# Design review: an antibody Fv against TsaE

The target was tRNA threonylcarbamoyladenosine biosynthesis protein TsaE from Campylobacterota.

Target sequence: MKIVADAQGLGSVIEKILERFPKEGIILLQGDLASGKTTLVKAFVKALGIEEGATSPTFMVQQCYGDRVCHYDIYNEGTKKFVESGLLEELERPGYHFIEWADEDLKEILEHYGFDYLTIEIVPKEGKREYRLHYEA

Starting Fv, numbered sequentially along each chain: VH: EVQLVQSGAEVKKPGASVKVSCKASGYTFTKYGMHWVRQAPGQGLEWIGGIILIIDAPIYRRKFQGRVTMTADTSTSTVYMELSSLRSEDTAVYYCARFERVKLDYWGQGTLVTVSS VL: DVQVTQSPSSLSASVGDRVTITCRSSQSLQISEGKYGLSWYLHKPGKAPQLLIYEASNRYSGVPDRFSGSGSGTDFTLTISSLQPEDFATYYCMQARFGTSTFGQGTKVEIK

Predicted structure:
């Protein structure tokens, strides 16, 4: 599924995330640097009415908004250090987990552990962004 | 067709280390995890840890953190578990088992490690 | 730390009996809708453990249909509908939701 939106139009993308995951889920964000991955996470947090600021309780690559949304950026650390740091165990926490820079190794690991996830690829599109939603197990 | 063949029994003194091998065949080695489970005499099964072979990354039970090292040699399809600072309560049969989708579906034959003073 | 507790610790039964073993987890083992990170194993002295049931209710290939698993959330059950001579063994549940795994303490099924 493809959705073209600007920063103010992210409501339709967020609605599709909530349709797939009404209570909790894992969302993998893919796209080049400055593609809008973090903007989508912040828009999602705002749409849920979460007023708590980001916290980083245990792990440098993790930012959590209350007990409902955690955001991970693994650009520098990669999948191996994500696993070695114990962050797979953090995916047990209730709520939404957004992982930026997820690669094919992380997808295969999630599938081996039986996780369901949604991949959103973000690409430039004529002054806006195209959000490509891949509904995988 | 899938087989996990472990190294032979070991007798060790307290304070020593042991390294048990597990050679896999009959499947694509790096597509699965490899976990280690032990059973001491009169005790139940105890999970020690595992290695995620796709990324060559181990995960250990906290009890064993600092004493266990799990490694793999992809060229020989072999996983190793090294347990250091051995104590008499480490006397057990050690099993390797293939991990996929939250299950341990194929098991090695077991390796008896005896720690005696 | 997810803990799993089996009940009973042991039982005595005769060939042909229906046997029920329970496993209770300290936390929900739900991975996703309808998927649970719980498996059941059979273990006999001198042999490697054998997988019986995975994802709470799925019988592994080659496992006789007298073995069945059920349950959800924190409460799970292994049932042997008609005990056979080869079923006298110790049974374990295992949780493996994320990253780490934990076995229950085991249930020894003995001949009466």
């Amino acid at each position: 599924m493809k959705i073209v939106a600007d920063a103010q139009g992210l409501g339709s993308v967020i609605e599709k995330i909530l349709e797939r995951f009404p209570k909790e889920g894992i969302i993998l964000l893919q796209g080049d640097l400055a593609s809008g991955k973090t903007t989508l996470v912040k828009a999602f947090v705002k749409a849920l009415g979460i007023e708590e600021g980001a916290t980083s309780p245990t792990f440098m690559v993790q930012q959590c908004y209350g007990d409902r949304v955690c955001h991970y950026d693994i650009y520098n650390e990669g999948t191996k250090k994500f696993v070695e740091s114990g962050l797979l165990e953090e995916l047990e926490r209730p709520g939404y987990h957004f992982i930026e820079w997820a690669d094919e190794d992380l997808k295969e690991i999630l599938e081996h552990y039986g996780f369901d996830y949604l991949t959103i690829e973000i690409v430039p599109k004529e002054g806006k962004r195209e959000y490509r939603l891949h509904y995988e197990a | 067709e899938v087989q996990l063949v472990q190294s032979g029994a070991e007798v060790k003194k307290p304070g020593a280390s042991v390294k048990v091998s597990c050679k896999a065949s009959g499947y694509t080695f790096t597509k699965y995890g490899m976990h280690w489970v032990r059973q001491a005499p009169g005790q139940g099964l105890e999970w020690i840890g595992g290695i995620i072979l796709i990324i060559d990354a181990p995960i250990y039970r906290r009890k064993f953190q600092g004493r266990v090292t799990m490694t793999a040699d992809t060229s020989t399809s072999t996983v190793y578990m090294e347990l250091s600072s051995l104590r008499s309560e480490d006397t057990a049969v050690y099993y390797c088992a293939r991990f996929e989708r939250v299950k341990l579906d194929y098991w090695g034959q077991g390796t008896l490690v005896t720690v005696s003073s | 730390d997810v803990q799993v507790t089996q009940s009973p610790s042991s039982l005595s039964a005769s060939v042909g009996d229906r046997v029920t073993i329970t496993c209770r987890s300290s936390q929900s083992l739900q991975i996703s809708e309808g998927k649970y990170g719980l498996s059941w194993y059979l273990h006999k002295p001198g042999k490697a453990p054998q997988l019986l049931i995975y994802e709470a209710s799925n019988r592994y290939s080659g496992v006789p249909d007298r073995f069945s698993g059920s349950g959800s959330g924190t409460d799970f059950t292994l049932t042997i509908s008609s005990l056979q001579p080869e079923d006298f063994a110790t049974y374990y549940c295992m949780q493996a939701r994320f990253g780490t795994s934990t076995f229950g303490q085991g249930t020894k099924v003995e001949i009466k």

All structures and binding effects described here, however plausible, were predicted rather than measured.

## 1. Light-chain threonine 100 to serine

Following the change of light-chain threonine 100 to serine, predicted binding was essentially unaltered. Thr100 had only grazed target Glu89, and serine made no lasting contact, so the missing methyl group probably mattered little. Elsewhere, heavy-chain Ile59 left target Val83, and heavy-chain Arg101 lost its hydrogen bond to the target Glu111 backbone. The starting design remained the current lead.

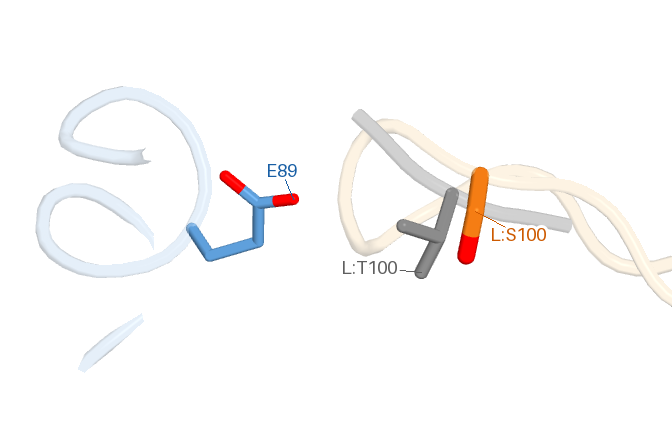
Light-chain threonine 100 (gray) to serine (orange), with target Glu89 in blue. Here and below, any dashes link polar atoms that lie close in one sampled model; a bond that most other predictions lack is treated as absent in the text.

## 2. Light-chain phenylalanine 98 to tyrosine

Changing light-chain phenylalanine 98 to tyrosine compromised predicted affinity. Phe98 had rested against target Leu91, Glu92 and Phe115, with its backbone hydrogen-bonded to Glu92. The added hydroxyl may have been awkward to accommodate in that particular arrangement, but the variant could not be placed reliably enough to tell. It was set aside.

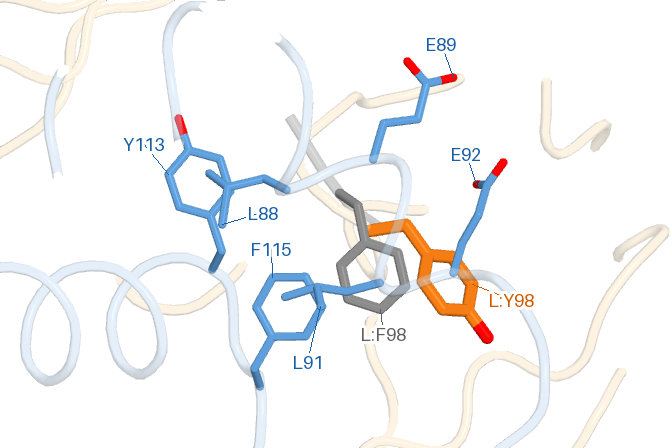
Light-chain phenylalanine 98 to tyrosine, with nearby target residues including Leu91, Glu92 and Phe115.

## 3. Heavy-chain phenylalanine 99 to leucine

Computed affinity after changing heavy-chain phenylalanine 99 to leucine turned out higher. In CDR-H3, the phenyl ring had contacted target Tyr113, whereas leucine lay against both His112 and Tyr113. Heavy-chain His35 also reached target Tyr113, and heavy-chain Arg62 and Arg101 formed salt bridges with target Glu89 and Glu111, respectively.

In exchange, heavy-chain Glu100 left target His112, and heavy-chain Arg101 lost hydrogen bonds to the target backbone. The smaller, still nonpolar side chain may have let the loop settle more favorably. This design became the current lead.

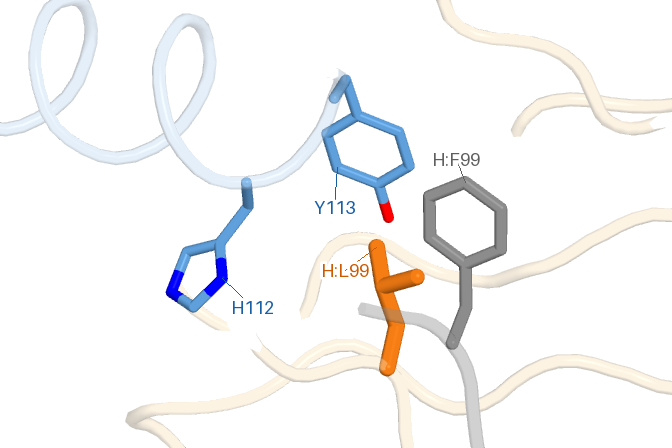
Heavy-chain phenylalanine 99 to leucine, with target His112 and Tyr113.

## 4. Heavy-chain valine 102 to threonine

Changing heavy-chain valine 102 to threonine weakened modelled affinity. Val102 had shared a backbone-to-backbone hydrogen bond with target His112, while threonine merely brushed Tyr113. Heavy-chain His35 lost its hold on target Tyr113, and heavy-chain Ile55 its backbone bond to target Lys80. New hydrogen bonds elsewhere apparently did not compensate. Since threonine resembles valine in shape, its polarity was a likely cause. Valine stayed.

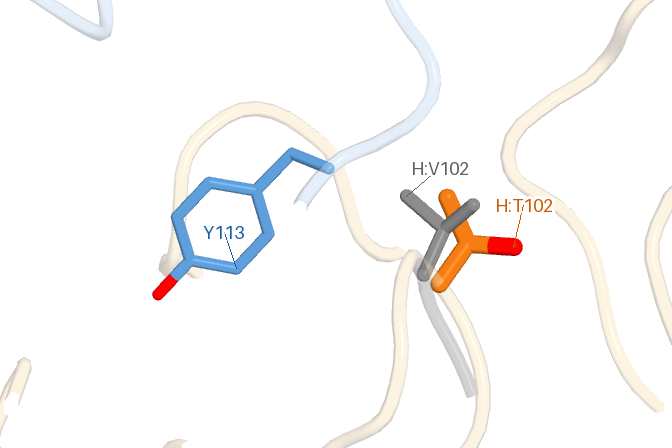
Heavy-chain valine 102 to threonine beside target Tyr113, with the old binder laid onto the new pose.

## 5. Heavy-chain aspartate 56 to glycine

With heavy-chain aspartate 56 changed to glycine, engagement with the target was expected to be preserved. This CDR-H2 aspartate had bonded to target Lys80 through its backbone, which suggested little role for the carboxylate. Glycine kept only a faint contact with Lys80, and heavy-chain Ile55 also lost its backbone bond to that residue, at no evident cost. The change was not carried forward.

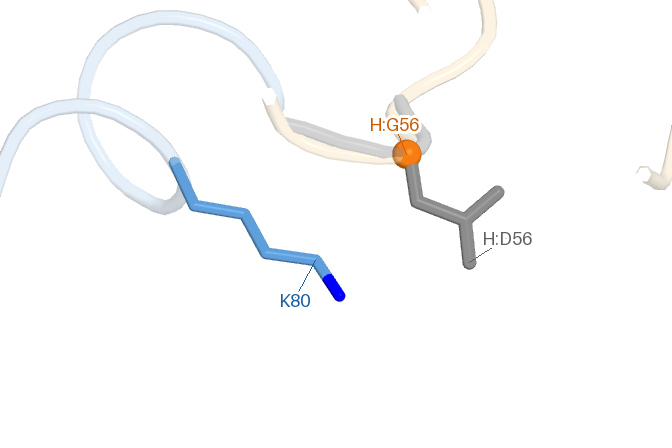
Heavy-chain aspartate 56 to glycine, with target Lys80.

## 6. Heavy-chain isoleucine 52 to methionine

Under the change of heavy-chain isoleucine 52 to methionine, predicted binding was worse. Ile52, in CDR-H2, had nestled against target Ile109 and Tyr113, and the variant gave no trustworthy bound arrangement. Both residues are nonpolar, so this patch may have preferred a compact, branched side chain to a longer, flexible one. The current lead stood.

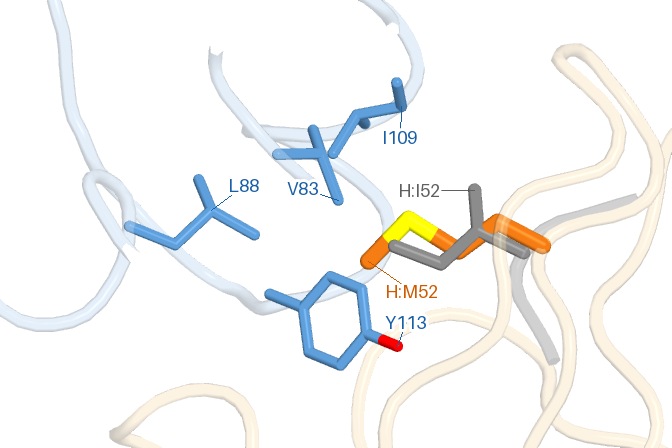
Heavy-chain isoleucine 52 to methionine, with target Val83, Leu88, Ile109 and Tyr113.

## 7. Light-chain arginine 97 to aspartate

Following the change of light-chain arginine 97 to aspartate, predicted binding was sharply reduced. In the current lead, this CDR-L3 arginine only skimmed target Tyr113, Gly114 and Phe115, and the variant's placement was uncertain, so contacts did not explain so large a loss. Repulsion from acidic target residues such as Glu92 was one possibility. Arginine was retained.

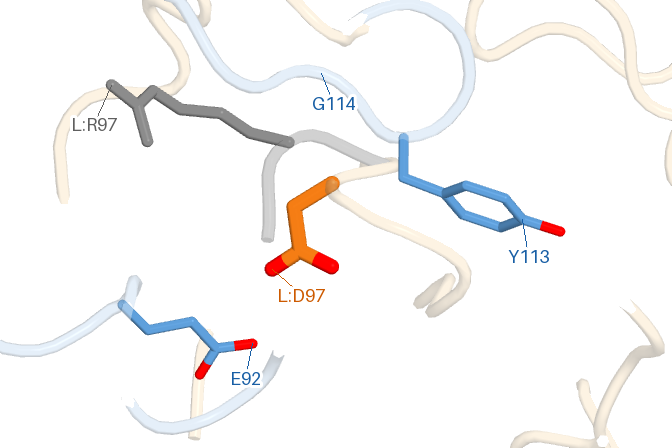
Light-chain arginine 97 to aspartate, with the variant laid onto the earlier design's pose near target Glu92, Tyr113 and Gly114.

## 8. Heavy-chain arginine 101 to lysine

Changing heavy-chain arginine 101 to lysine largely spared computed affinity. Arginine had formed salt bridges with target Glu108 and Glu111 and lain against Glu111 and His112. Lysine kept only the hydrogen bond from its backbone to His112. The bridges may have been worth little, as is common where water competes, or the retained positive charge may have sufficed. The current lead kept arginine.

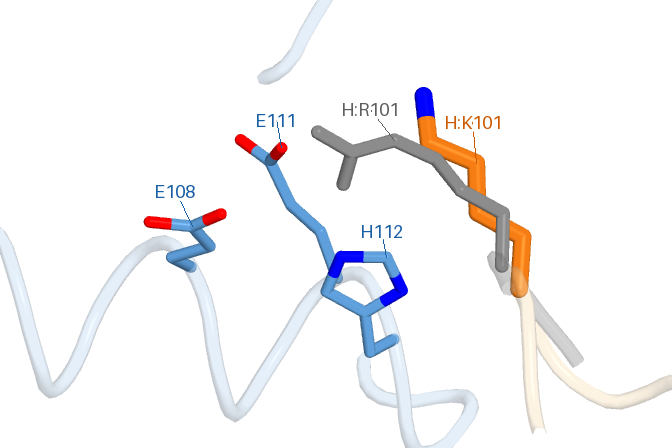
Heavy-chain arginine 101 to lysine, with target Glu108, Glu111 and His112.

## 9. Heavy-chain valine 102 to aspartate

Predicted affinity after changing heavy-chain valine 102 to aspartate turned out lower. No dependable model of the complex emerged, leaving the fate of the backbone bond to target His112 unknown. Together with the threonine result, this suggested that polar side chains were poorly suited here, perhaps because shedding their water beside target Tyr113 was costly. The change was dropped.

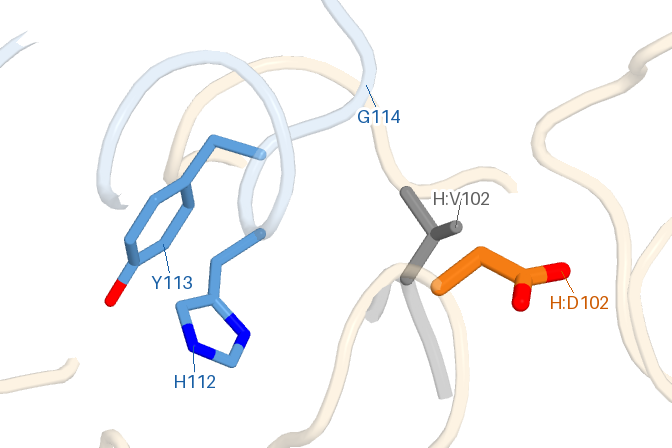
Heavy-chain valine 102 to aspartate, with the variant laid onto the earlier design's pose near target His112, Tyr113 and Gly114.

## 10. Heavy-chain valine 102 to isoleucine and light-chain phenylalanine 98 to tyrosine

Changing heavy-chain valine 102 to isoleucine and light-chain phenylalanine 98 to tyrosine left modelled affinity about as it was. Isoleucine kept the backbone bond with target His112 and added packing against Tyr113. Tyrosine leaned on target Glu92, as phenylalanine did in the current lead. Although tyrosine alone had fared worse in design 2, the background had since changed, so compensation by isoleucine could not be distinguished from greater tolerance of tyrosine. Neither change was kept.

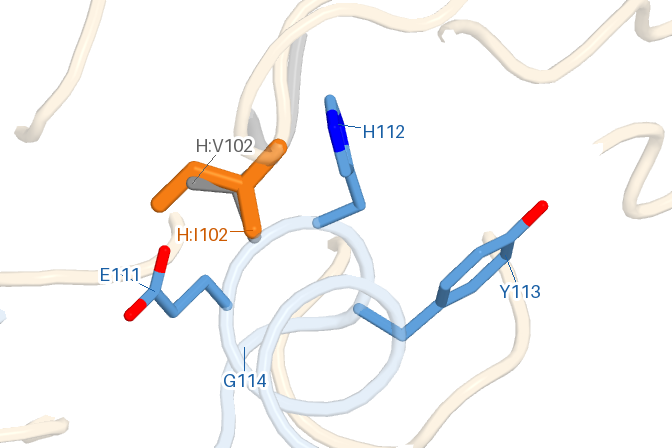
Heavy-chain valine 102 to isoleucine, with target Glu111, His112, Tyr113 and Gly114.

## 11. Light-chain glycine 99 to phenylalanine

With light-chain glycine 99 changed to phenylalanine, engagement was expected to be enhanced. Glycine had offered a backbone-to-backbone hydrogen bond with target Tyr113, whereas the new CDR-L3 ring pressed against Leu88, Tyr113 and Phe115. Heavy-chain Ile59 also reached target Tyr113.

Covering this hydrophobic patch probably outweighed the losses, which included the salt bridge from heavy-chain Arg62 to target Glu89 and the contacts of heavy-chain Ile55 with target Thr79 and Asp105. This design became the current lead.

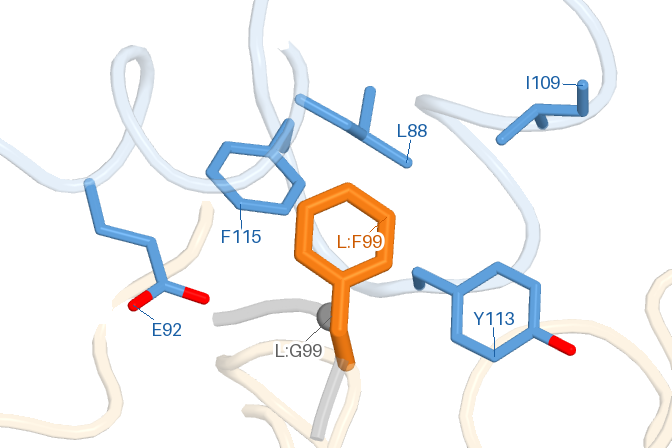
Light-chain glycine 99 to phenylalanine, with target Leu88, Glu92, Ile109, Tyr113 and Phe115.

## 12. Heavy-chain isoleucine 55 to valine and light-chain serine 32 to arginine

Under the changes of heavy-chain isoleucine 55 to valine and light-chain serine 32 to arginine, predicted binding was better. Valine kept the contacts with target Lys80, Val83 and Ile109 and added Thr79, while heavy-chain Ile54 reached target Ile109. In CDR-L1, arginine retained serine's contact with target Asp116 and extended to Ala137, hydrogen-bonding to its backbone. Either a closer CDR-H2 fit or a long cation near an acidic residue could have helped, but neither change was tested alone. Both entered the current lead.

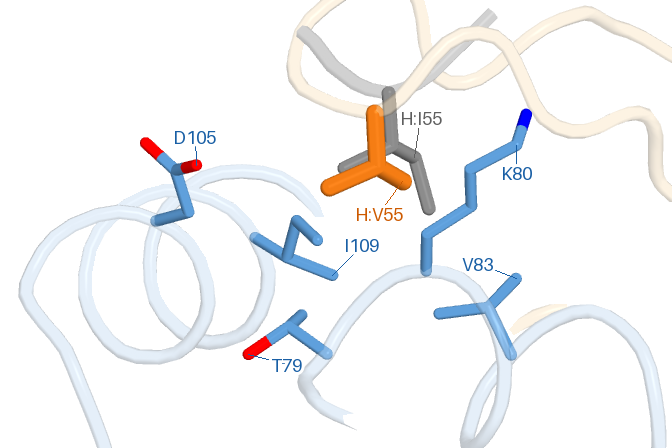
Heavy-chain isoleucine 55 to valine, with target Thr79, Lys80, Val83, Asp105 and Ile109.

## 13. Heavy-chain lysine 31 to leucine

Following the change of heavy-chain lysine 31 to leucine, computed binding was reduced. The hydrogen bond from this CDR-H1 backbone to target His112 survived, so local contacts offered no explanation. Farther away, heavy-chain Ile59 left target Tyr113, and light-chain Arg32 and Arg97 lost bonds to the target backbone at Ala137 and Gly114. Removing a positive charge near an acidic helix may also have mattered. Lysine stayed.

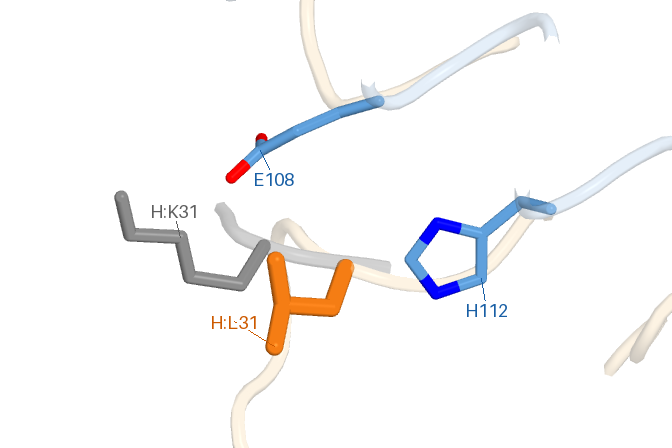
Heavy-chain lysine 31 to leucine, with target Glu108 and His112.

## 14. Heavy-chain glycine 33 to leucine

Changing heavy-chain glycine 33 to leucine boosted predicted affinity. Glycine had scarcely reached target Tyr113, whereas leucine fitted against both His112 and Tyr113, and heavy-chain Ile52 gained contact with target Val83. Heavy-chain His35 and Ile59 gave up their interactions with target Tyr113, suggesting that direct nonpolar cover from position 33 was worth more. The change was carried forward.

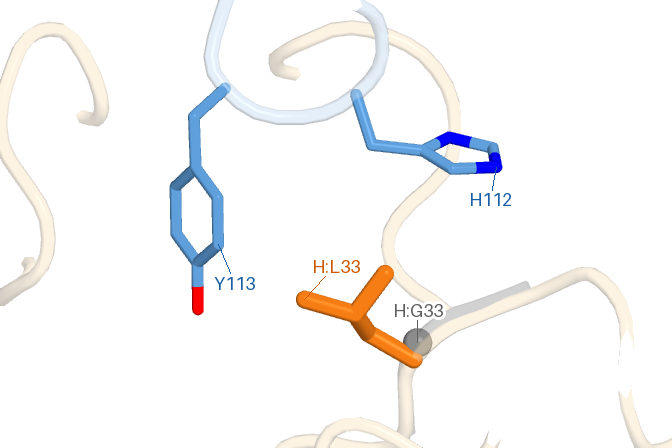
Heavy-chain glycine 33 to leucine, with target His112 and Tyr113.

## The resulting design and the target's preferences

Design 14 was the best overall, with a confidently modelled interface and far better predicted binding than the start. It carried heavy-chain Leu33, Val55 and Leu99 and light-chain Arg32 and Phe99.

Final sequence: VH: EVQLVQSGAEVKKPGASVKVSCKASGYTFTKYLMHWVRQAPGQGLEWIGGIILIVDAPIYRRKFQGRVTMTADTSTSTVYMELSSLRSEDTAVYYCARLERVKLDYWGQGTLVTVSS VL: DVQVTQSPSSLSASVGDRVTITCRSSQSLQIREGKYGLSWYLHKPGKAPQLLIYEASNRYSGVPDRFSGSGSGTDFTLTISSLQPEDFATYYCMQARFFTSTFGQGTKVEIK

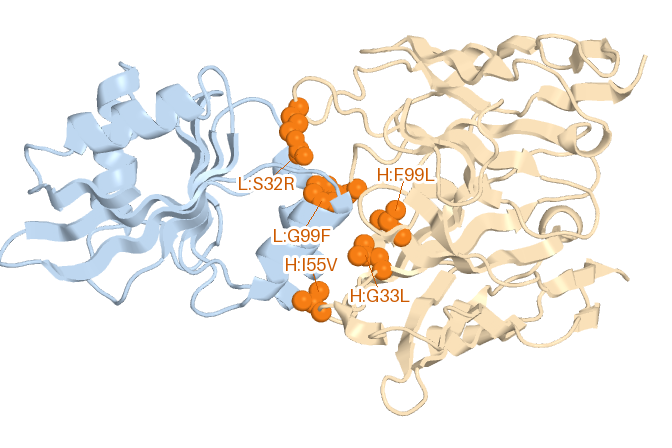
The whole final complex, with the target pale blue, the binder pale orange and side chains that differ from the start as orange spheres.

The predictions favored nonpolar cover around target His112 and Tyr113, supplied by leucines at heavy-chain 33 and 99, while the backbones of heavy-chain 31, 101 and 102 hydrogen-bonded to His112. They also favored phenylalanine at light-chain 99, over target Leu88, Tyr113 and Phe115, with light-chain Phe98 alongside at target Glu92. Branched aliphatic residues at heavy-chain 52, 54 and 55 suited the surface around target Val83 and Ile109.

Positive side chains appeared to suit the acidic surroundings: lysine at heavy-chain 31, arginine or lysine at heavy-chain 101, and arginine at light-chain 97 and possibly 32. The predictions argued against polar residues at heavy-chain 102, methionine at heavy-chain 52, leucine at heavy-chain 31, tyrosine at light-chain 98 in the starting background and, most strongly, aspartate at light-chain 97.